Our target was itaconyl-CoA hydratase from Sphingomonadaceae.

Target sequence: MSEVVYFEDVSVGDTIHFGPLSVSREEIIAFAAEYDPQPFHLSDEEAAATHFGSLSASGWQSTALFMKMFVAEMQKVQGRQEASLGAIGVDELRWLRPVRPGDTLRGMSEVIETKASRNRPEMGVVRTRVTMINQNDEPVMTMKPIALFRTRPA

The site was a largely hydrophobic surface where helices meet the edge of a sheet, with polar and charged residues around the rim. Against it we had a helical minibinder of 90 residues.

Starting sequence: SLKEAVRELLEAYENSKNSEEFAEASSEIFAKYAEDLLANEEIYILAFLFMVMVQSLMEAIEEGLPEEEIEQIGKQLNGVIKKLKEFLAQ

Modelled complex:
């Protein structure tokens, strides 16, 4: 029997670990050229004069890489994808440390709150705390995604 | 459909007056099209970035952040919007 993860099955303290995923120089430059073409995301020379010090990924790239790793983890659990309606918002997004060519990223999502929806009884709200770390166990990004889950059918 | 989800997200940005209105509209769209979005990782990631960037932009305006910061978020958002519109045109 497939076990679908419904809102009622989600508990505060539940965790999902994601990654690892390595970030290449070419990926950093390509993302920045497309979405965040600031000089310090495109060139070591330009970055040297900034607080980054050397080429670093856009914070938006770090946020996108979280989603890539998280979706890959969710695909391993078929039932969870069926009940999850995905993230509908993010609170407290913080980019804490530059991500550089060759860094390896991983992290954890922990459920910190669940709340039934009064207006939409077929759904519940799940809040999580995400911490993404590099190969040296240093935090590079934190955020608090807000996700919806279907409630169990009657 | 996935194209309907993307179109509705872009419209929600155009029609929302503030971050609260956008958050409500986008949550309804993600819920409505969840299966379509989860089935396409590339578009799902773009839609997620779009949502977070719009939220960040509107909050920056509401909090009165420096004009340069607001303009930078807007430029980043325009890159994602361009990709979403290219998808719709396929």
């Amino acid at each position: 029997m497939s076990e679908v993860v419904y809102f009622e099955d989600v508990s505060v303290g539940d965790t999902i670990h994601f990654g690892p995923l390595s970030v290449s120089r070419e990926e950093i430059i390509a993302f920045a050229a497309e979405y965040d073409p600031q000089p310090f995301h495109l060139s070591d020379e330009e970055a040297a004069a900034t607080h980054f010090g050397s080429l670093s990924a856009s914070g938006w790239q770090s946020t996108a890489l979280f989603m890539k790793m998280f979706v890959a983890e969710m695909q391993k659990v078929q039932g969870r994808q069926e009940a999850s309606l995905g993230a509908i918002g993010v609170d407290e997004l913080r980019w804490l440390r530059p991500v550089r060519p060759g860094d390896t990223l991983r992290g954890m999502s922990e459920v910190i709150e669940t709340k039934a929806s009064r207006n939409r009884p077929e759904m519940g709200v799940v809040r999580t705390r995400v911490t993404m770390i590099n190969q040296n166990d240093e935090p590079v990004m934190t955020m608090k995604p807000i996700a919806l889950f279907r409630t169990r059918p009657a | 459909s996935l194209k309907e989800a993307v179109r509705e997200l872009l419209e929600a940005y155009e029609n929302s007056k503030n971050s609260e209105e956008f958050a409500e509209a986008s949550s309804e769209i993600f819920a409505k099209y969840a299966e379509d979005l989860l089935a396409n990782e590339e578009i799902y990631i773009l839609a997620f970035l779009f949502m977070v960037m719009v939220q960040s932009l509107m909050e920056a305006i509401e909090e009165g952040l420096p004009e340069e910061e607001i303009e930078q978020i807007g430029k980043q958002l325009n890159g994602v919007i361009k990709k979403l519109k290219e998808f719709l045109a396929q």

Nothing here was made or tested in a laboratory, so every structure and every effect on binding is a prediction. A script chose the substitutions, all of them in the binder, and each mutant was built on and compared with the current lead, initially the starting design.

## Mutant 1: M51R and Q72R

We began with M51R and Q72R. The binder's M51, in helix 3, lay against target I88 and G89, while Q72, in helix 4, touched target Q38.

Predicted binding was far weaker, and the mutant could not be placed reliably on the target. A charged arginine may have suited the nonpolar strand surface poorly, although either substitution could have been responsible.

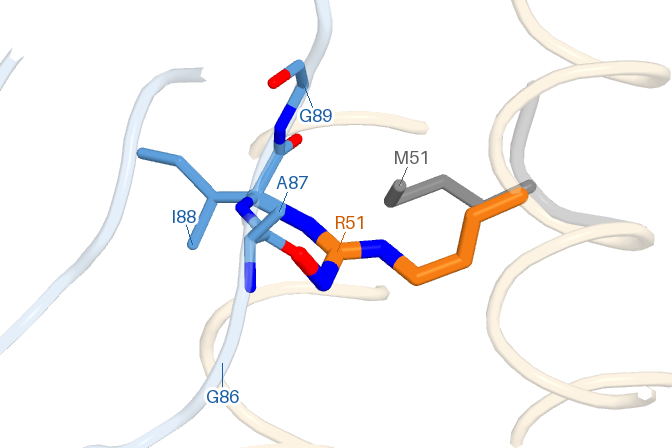
M51R beside target G86, A87, I88 and G89, with the old side chain gray, the new one orange and target residues blue. Each close-up shows one of several predicted models, with close polar atoms joined by dashes; the text counts only contacts that most of the models share.

## Mutant 2: S26G and L49F

Next came S26G, at a helix 2 serine that only grazed target I88, and L49F, at a helix 3 leucine nestled against target F31, T63 and A64.

Predicted affinity fell sharply, with no dependable binding arrangement. Phenylalanine may have been too bulky for the leucine's space, and glycine may have loosened helix 2.

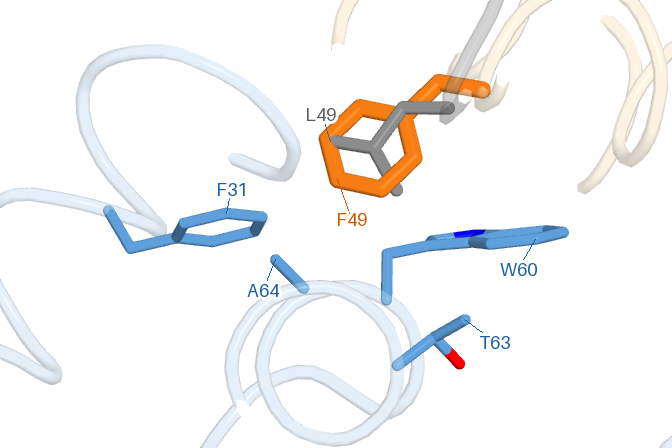
L49F among target F31, W60, T63 and A64.

## Mutant 3: E28D and L49E

L49E altered the same leucine, with its contacts to target F31, T63 and A64. It came with E28D, in helix 2, where the glutamate scarcely reached target R120.

The pair was computed to be highly unfavorable, and the geometry of the complex became uncertain. Burying a carboxylate without a compensating charge is costly, which made L49E the likelier cause, though it was not tested alone.

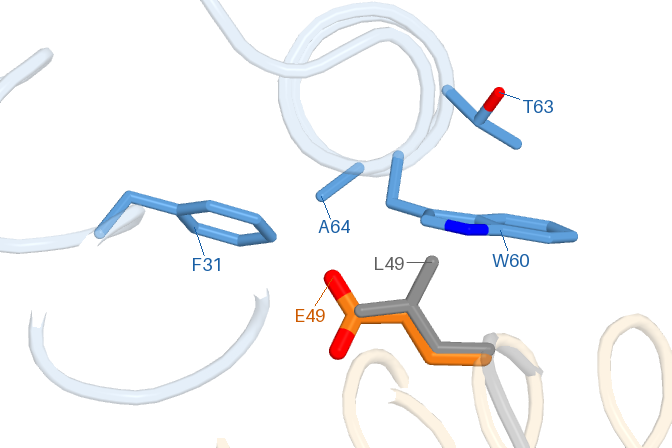
L49E, laid onto the earlier design's pose, with target F31, W60, T63 and A64.

## Mutant 4: S27V and G79I

Here S27V replaced a helix 2 serine resting on target I88, and G79I replaced a helix 4 glycine that just brushed target E34 and Y35.

Predicted binding was much weaker. The binder's V27 reached target I88 and L148, and I79 met target Y35. However, binder L49 lost target F31, and binder E59 came close to the like charge of target D91. The branched side chains may have nudged the binder out of its seat, so added contacts did not mean a better fit.

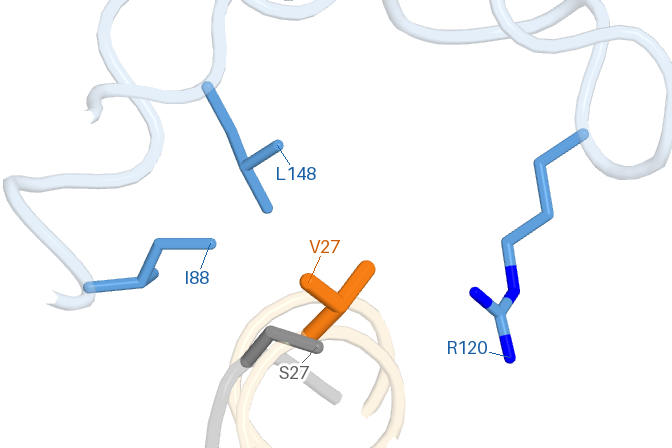
S27V near target I88, R120 and L148.

## Mutant 5: M51L and Q76Y

M51L revisited the methionine over target I88 and G89. Q76Y changed a helix 4 glutamine that both leaned on and hydrogen-bonded to target D36 and W60.

This mutant had much lower predicted affinity. Its L51 kept target I88 but lost G89. Its Y76 still lay against target D36 and W60, but hydrogen-bonded to target Q38 instead. Glutamine's amide can both donate and accept hydrogen bonds, and the long, rigid tyrosine probably could not match its geometry. The leucine may also have contributed.

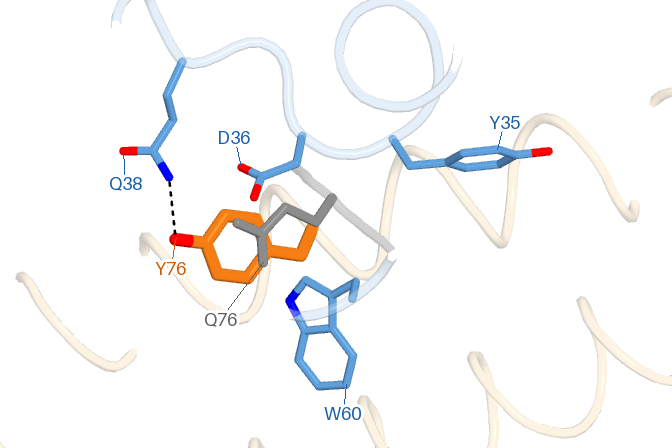
Q76Y with target Y35, D36, Q38 and W60.

## Mutant 6: A23L and E24K

A23L and E24K changed neighboring residues of helix 2, neither of which had a persistent contact with the target.

Predicted affinity was higher, and this mutant became the current lead, carrying both substitutions forward. Its L23 reached target I88 and G89, while K24 stayed clear of the target. Binder A31 gained packing on target L85 and binder Q55 on target V90, whereas L49 let go of target A64 and M51 of target I88. Leucine plausibly covered more of the exposed strand, but an indirect effect of the lysine could not be excluded.

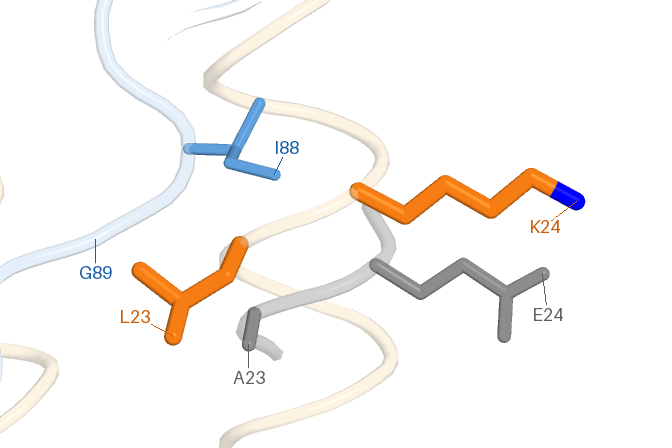
A23L and E24K, with target I88 and G89.

## Mutant 7: V52T and S56A

In helix 3, V52T and S56A altered residues that each rested against target W60.

Predicted binding was essentially unchanged, so the current lead stayed. Both new side chains still touched the tryptophan. Threonine has nearly the shape of valine, and alanine is close to serine in size, so keeping the shape may have been enough.

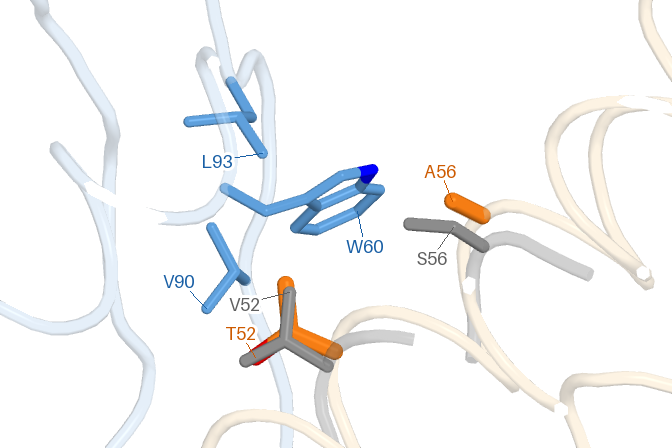
V52T and S56A beside target W60, V90 and L93.

## Mutant 8: L38K and G79A

L38K changed a helix 2 leucine whose backbone hydrogen-bonded to target Q75. G79A added a methyl group to the glycine at the fringe of target E34 and Y35.

The pair was computed to be favorable, and both substitutions passed into the current lead. The binder's K38 lay along target Q81 and hydrogen-bonded to the backbone of Q81, E82 and S84, while A79 settled on target Y35. Lysine's ammonium group suits exposed carbonyl oxygens near a helix end. Alanine favors a helix and may have filled a gap too tight for the isoleucine of mutant 4. Either could explain the gain.

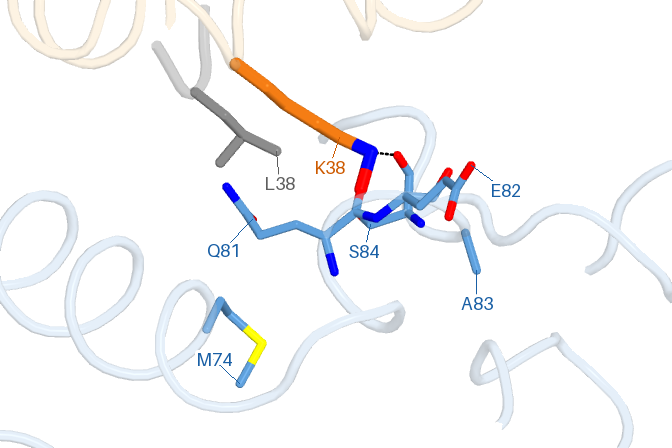
L38K with target M74, Q81, E82, A83 and S84.

## Mutant 9: F48M and Q76R

F48M replaced a helix 3 phenylalanine seated among target F66, M67, A87 and V90. Q76R replaced the glutamine hydrogen-bonded to target D36 and W60.

Predicted affinity dropped steeply, and no trustworthy complex emerged. Flexible methionine may have filled the hydrophobic pocket less well than a flat ring. Arginine, though opposite in charge to the target aspartate, is longer than glutamine and cannot accept a hydrogen bond through its side chain.

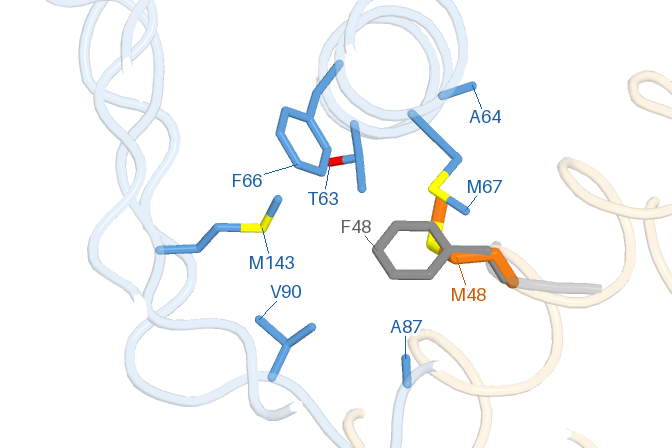
F48M, laid onto the earlier design's pose, among target T63, A64, F66, M67, A87, V90 and M143.

## Mutant 10: I45Y and L49W

I45Y and L49W put aromatic rings into helix 3. The isoleucine had touched target A64, M67 and K68, and the leucine target F31, W60 and T63.

Predicted binding was far weaker, with the binder's position left unresolved. Crowding against the target's helices seemed likely. Phenylalanine, glutamate and tryptophan at position 49 had all given such a result, suggesting a need for a nonpolar residue of leucine's size, although each came with another substitution.

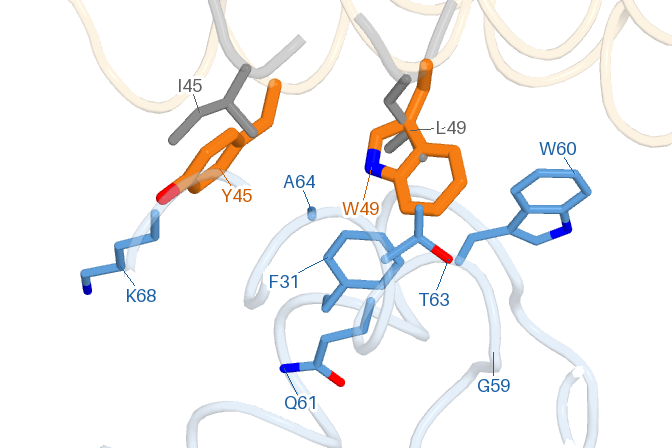
L49W and I45Y with target F31, G59, W60, Q61, T63, A64 and K68.

## Mutant 11: N18S and F30Y

N18S changed a loop residue with no lasting target contact, and F30Y added a hydroxyl to a helix 2 ring lying on target G86.

The combination was computed to be about neutral and was not kept. Binder S18 stayed off the target, and Y30 touched target I88. Binder L23 gained contact with target I88 and I146, and S26 hydrogen-bonded to the target I88 backbone, but L49 lost target T63. These shifts may have offset one another.

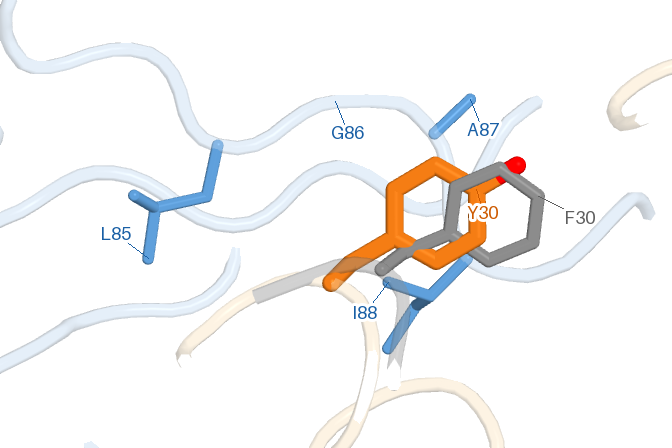
F30Y beside target L85, G86, A87 and I88.

## Mutant 12: A31L and A34G

A31L and A34G changed helix 2 alanines that both rested on target L85, with A31 also making a backbone-to-backbone hydrogen bond to it.

Predicted affinity hardly moved, and the current lead stood. Binder L31 met target R120, E122 and M123, while G34 only skimmed target L85. Binder E28 gained a salt bridge to target R120, and L23 touched target I88 and I146, but S27, K38 and M51 each lost some contact. This edge apparently could trade one set of interactions for another.

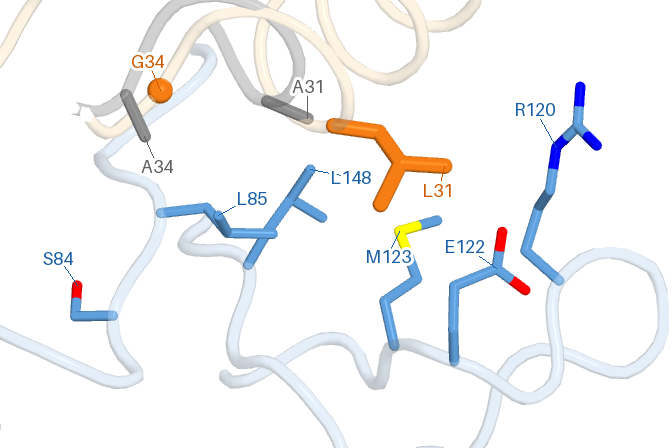
A31L and A34G with target S84, L85, R120, E122, M123 and L148.

## Mutant 13: S19A and S27A

S19A and S27A removed hydroxyls from helix 2. The binder's S19 had no regular target partner, and S27 sat against target I88.

There was no appreciable change in predicted binding, so neither was retained. Binder A19 remained uninvolved and A27 kept target I88, though A34 lost target L85. Given the valine in mutant 4, small size may have mattered more than the hydroxyl at position 27.

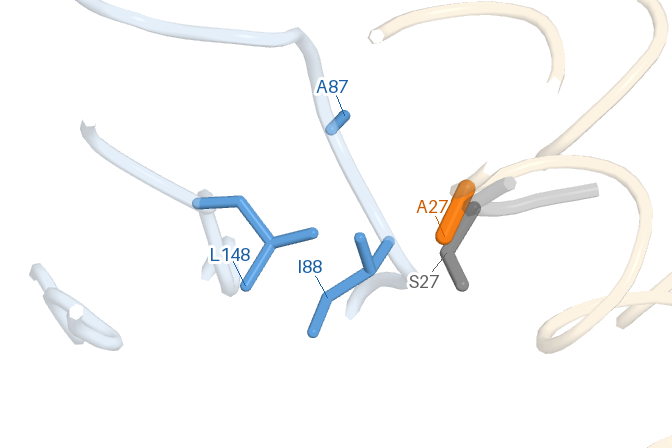
S27A near target A87, I88 and L148.

## Mutant 14: L46A and M51E

Within helix 3, L46A shortened a leucine touching target Y35, and M51E put a charge in place of the methionine over target G89.

Together they were computed to be strongly unfavorable. The binder shifted, A46 had no stable contact, and E51 touched and hydrogen-bonded to target N119. Binder A34, Y44 and F48 lost target L85, M67 and F66, respectively. The new polar bond probably could not repay the lost hydrophobic packing.

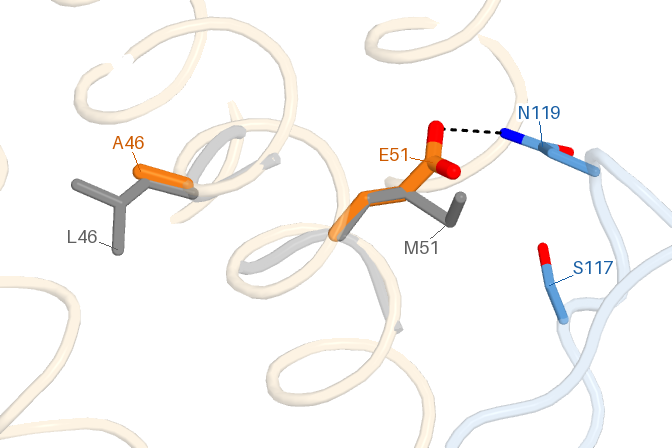
M51E and L46A, with the old binder laid onto the new pose and target S117 and N119 drawn.

## Mutant 15: G74S and K85E

G74S and K85E changed helix 4 residues that had no sustained contact with the target.

Predicted affinity stayed about level, leaving the current lead in place. Neither new residue engaged the target, which probably explained why even a charge reversal was tolerated.

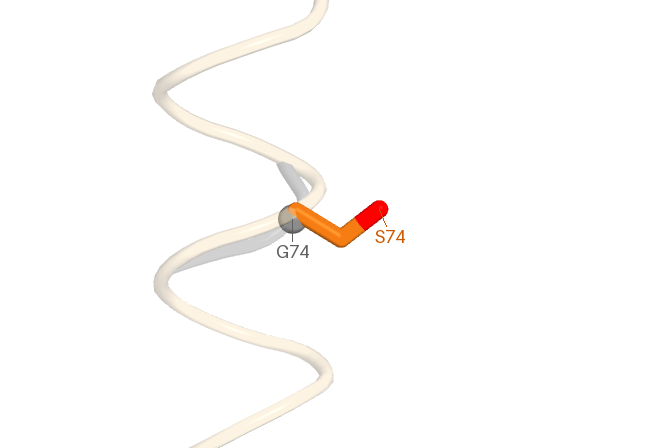
G74S, with no target residue close enough to be drawn.

## Mutant 16: A31E and Q76S

A31E replaced the alanine that touched target L85 and shared a backbone hydrogen bond with it. Q76S shortened the glutamine bonded to target D36 and W60.

Predicted binding was weaker, and the mutant was set aside. Binder E31 touched target L85, M123 and L148 and formed a salt bridge with R120, while S76 hydrogen-bonded to the target Y35 backbone instead of its former partners. Binder L49 regained target A64, but K38 lost its bond to target E82. Serine was probably too short to do glutamine's job, though the glutamate may have shared the cost.

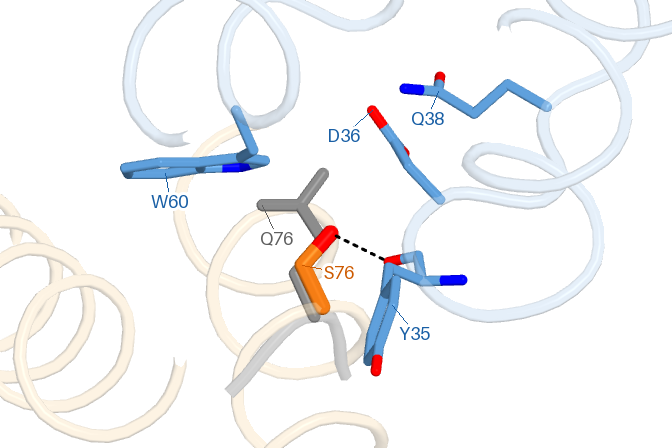
Q76S with target Y35, D36, Q38 and W60.

## The overall result

The best design was mutant 8, carrying A23L, E24K, L38K and G79A. Its interface was modelled with confidence, and its predicted affinity was higher than that of the starting design.

Final sequence: SLKEAVRELLEAYENSKNSEEFLKASSEIFAKYAEDLKANEEIYILAFLFMVMVQSLMEAIEEGLPEEEIEQIGKQLNAVIKKLKEFLAQ

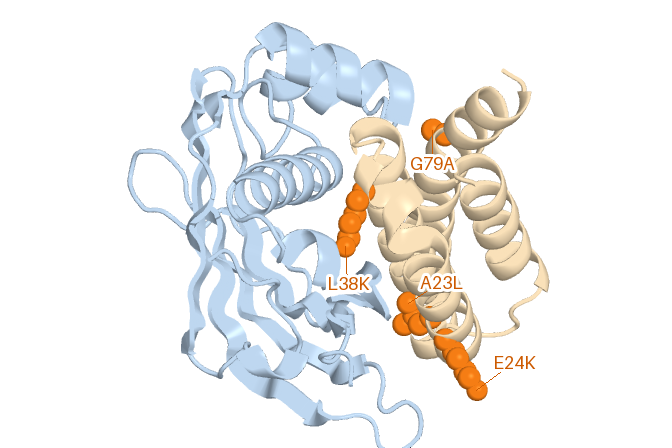
The whole final complex, with the target pale blue, the binder pale orange and side chains that differ from the start as orange spheres.

So what did this target want? Because substitutions came in pairs, the lessons for single positions remained inferences. The predictions favored a closely fitted hydrophobic face on binder helix 3: aromatic F48 in the pocket of target F66, M67, A87 and V90, aliphatic I45 and L49 against the target's helices, L46 on target Y35, and M51 over target G89.

Around that core, they favored well-placed polar groups, with binder Q76 bonding to target D36 and W60, and K38 to the backbone of target Q81, E82 and S84. Binder Q55 and K83 kept their links to the target V90 backbone and target E34, but were never varied. Small residues suited binder positions 27 and 79. Leucine at 23 accompanied a predicted gain, although its contact did not persist in the final model.

The predictions went against mutants with charges at binder positions 49 or 51, large rings at 45 or 49, branched side chains at 27 and 79, or any of the replacements tried for Q76. They favored leaving the core intact and adding modest contacts at its rim.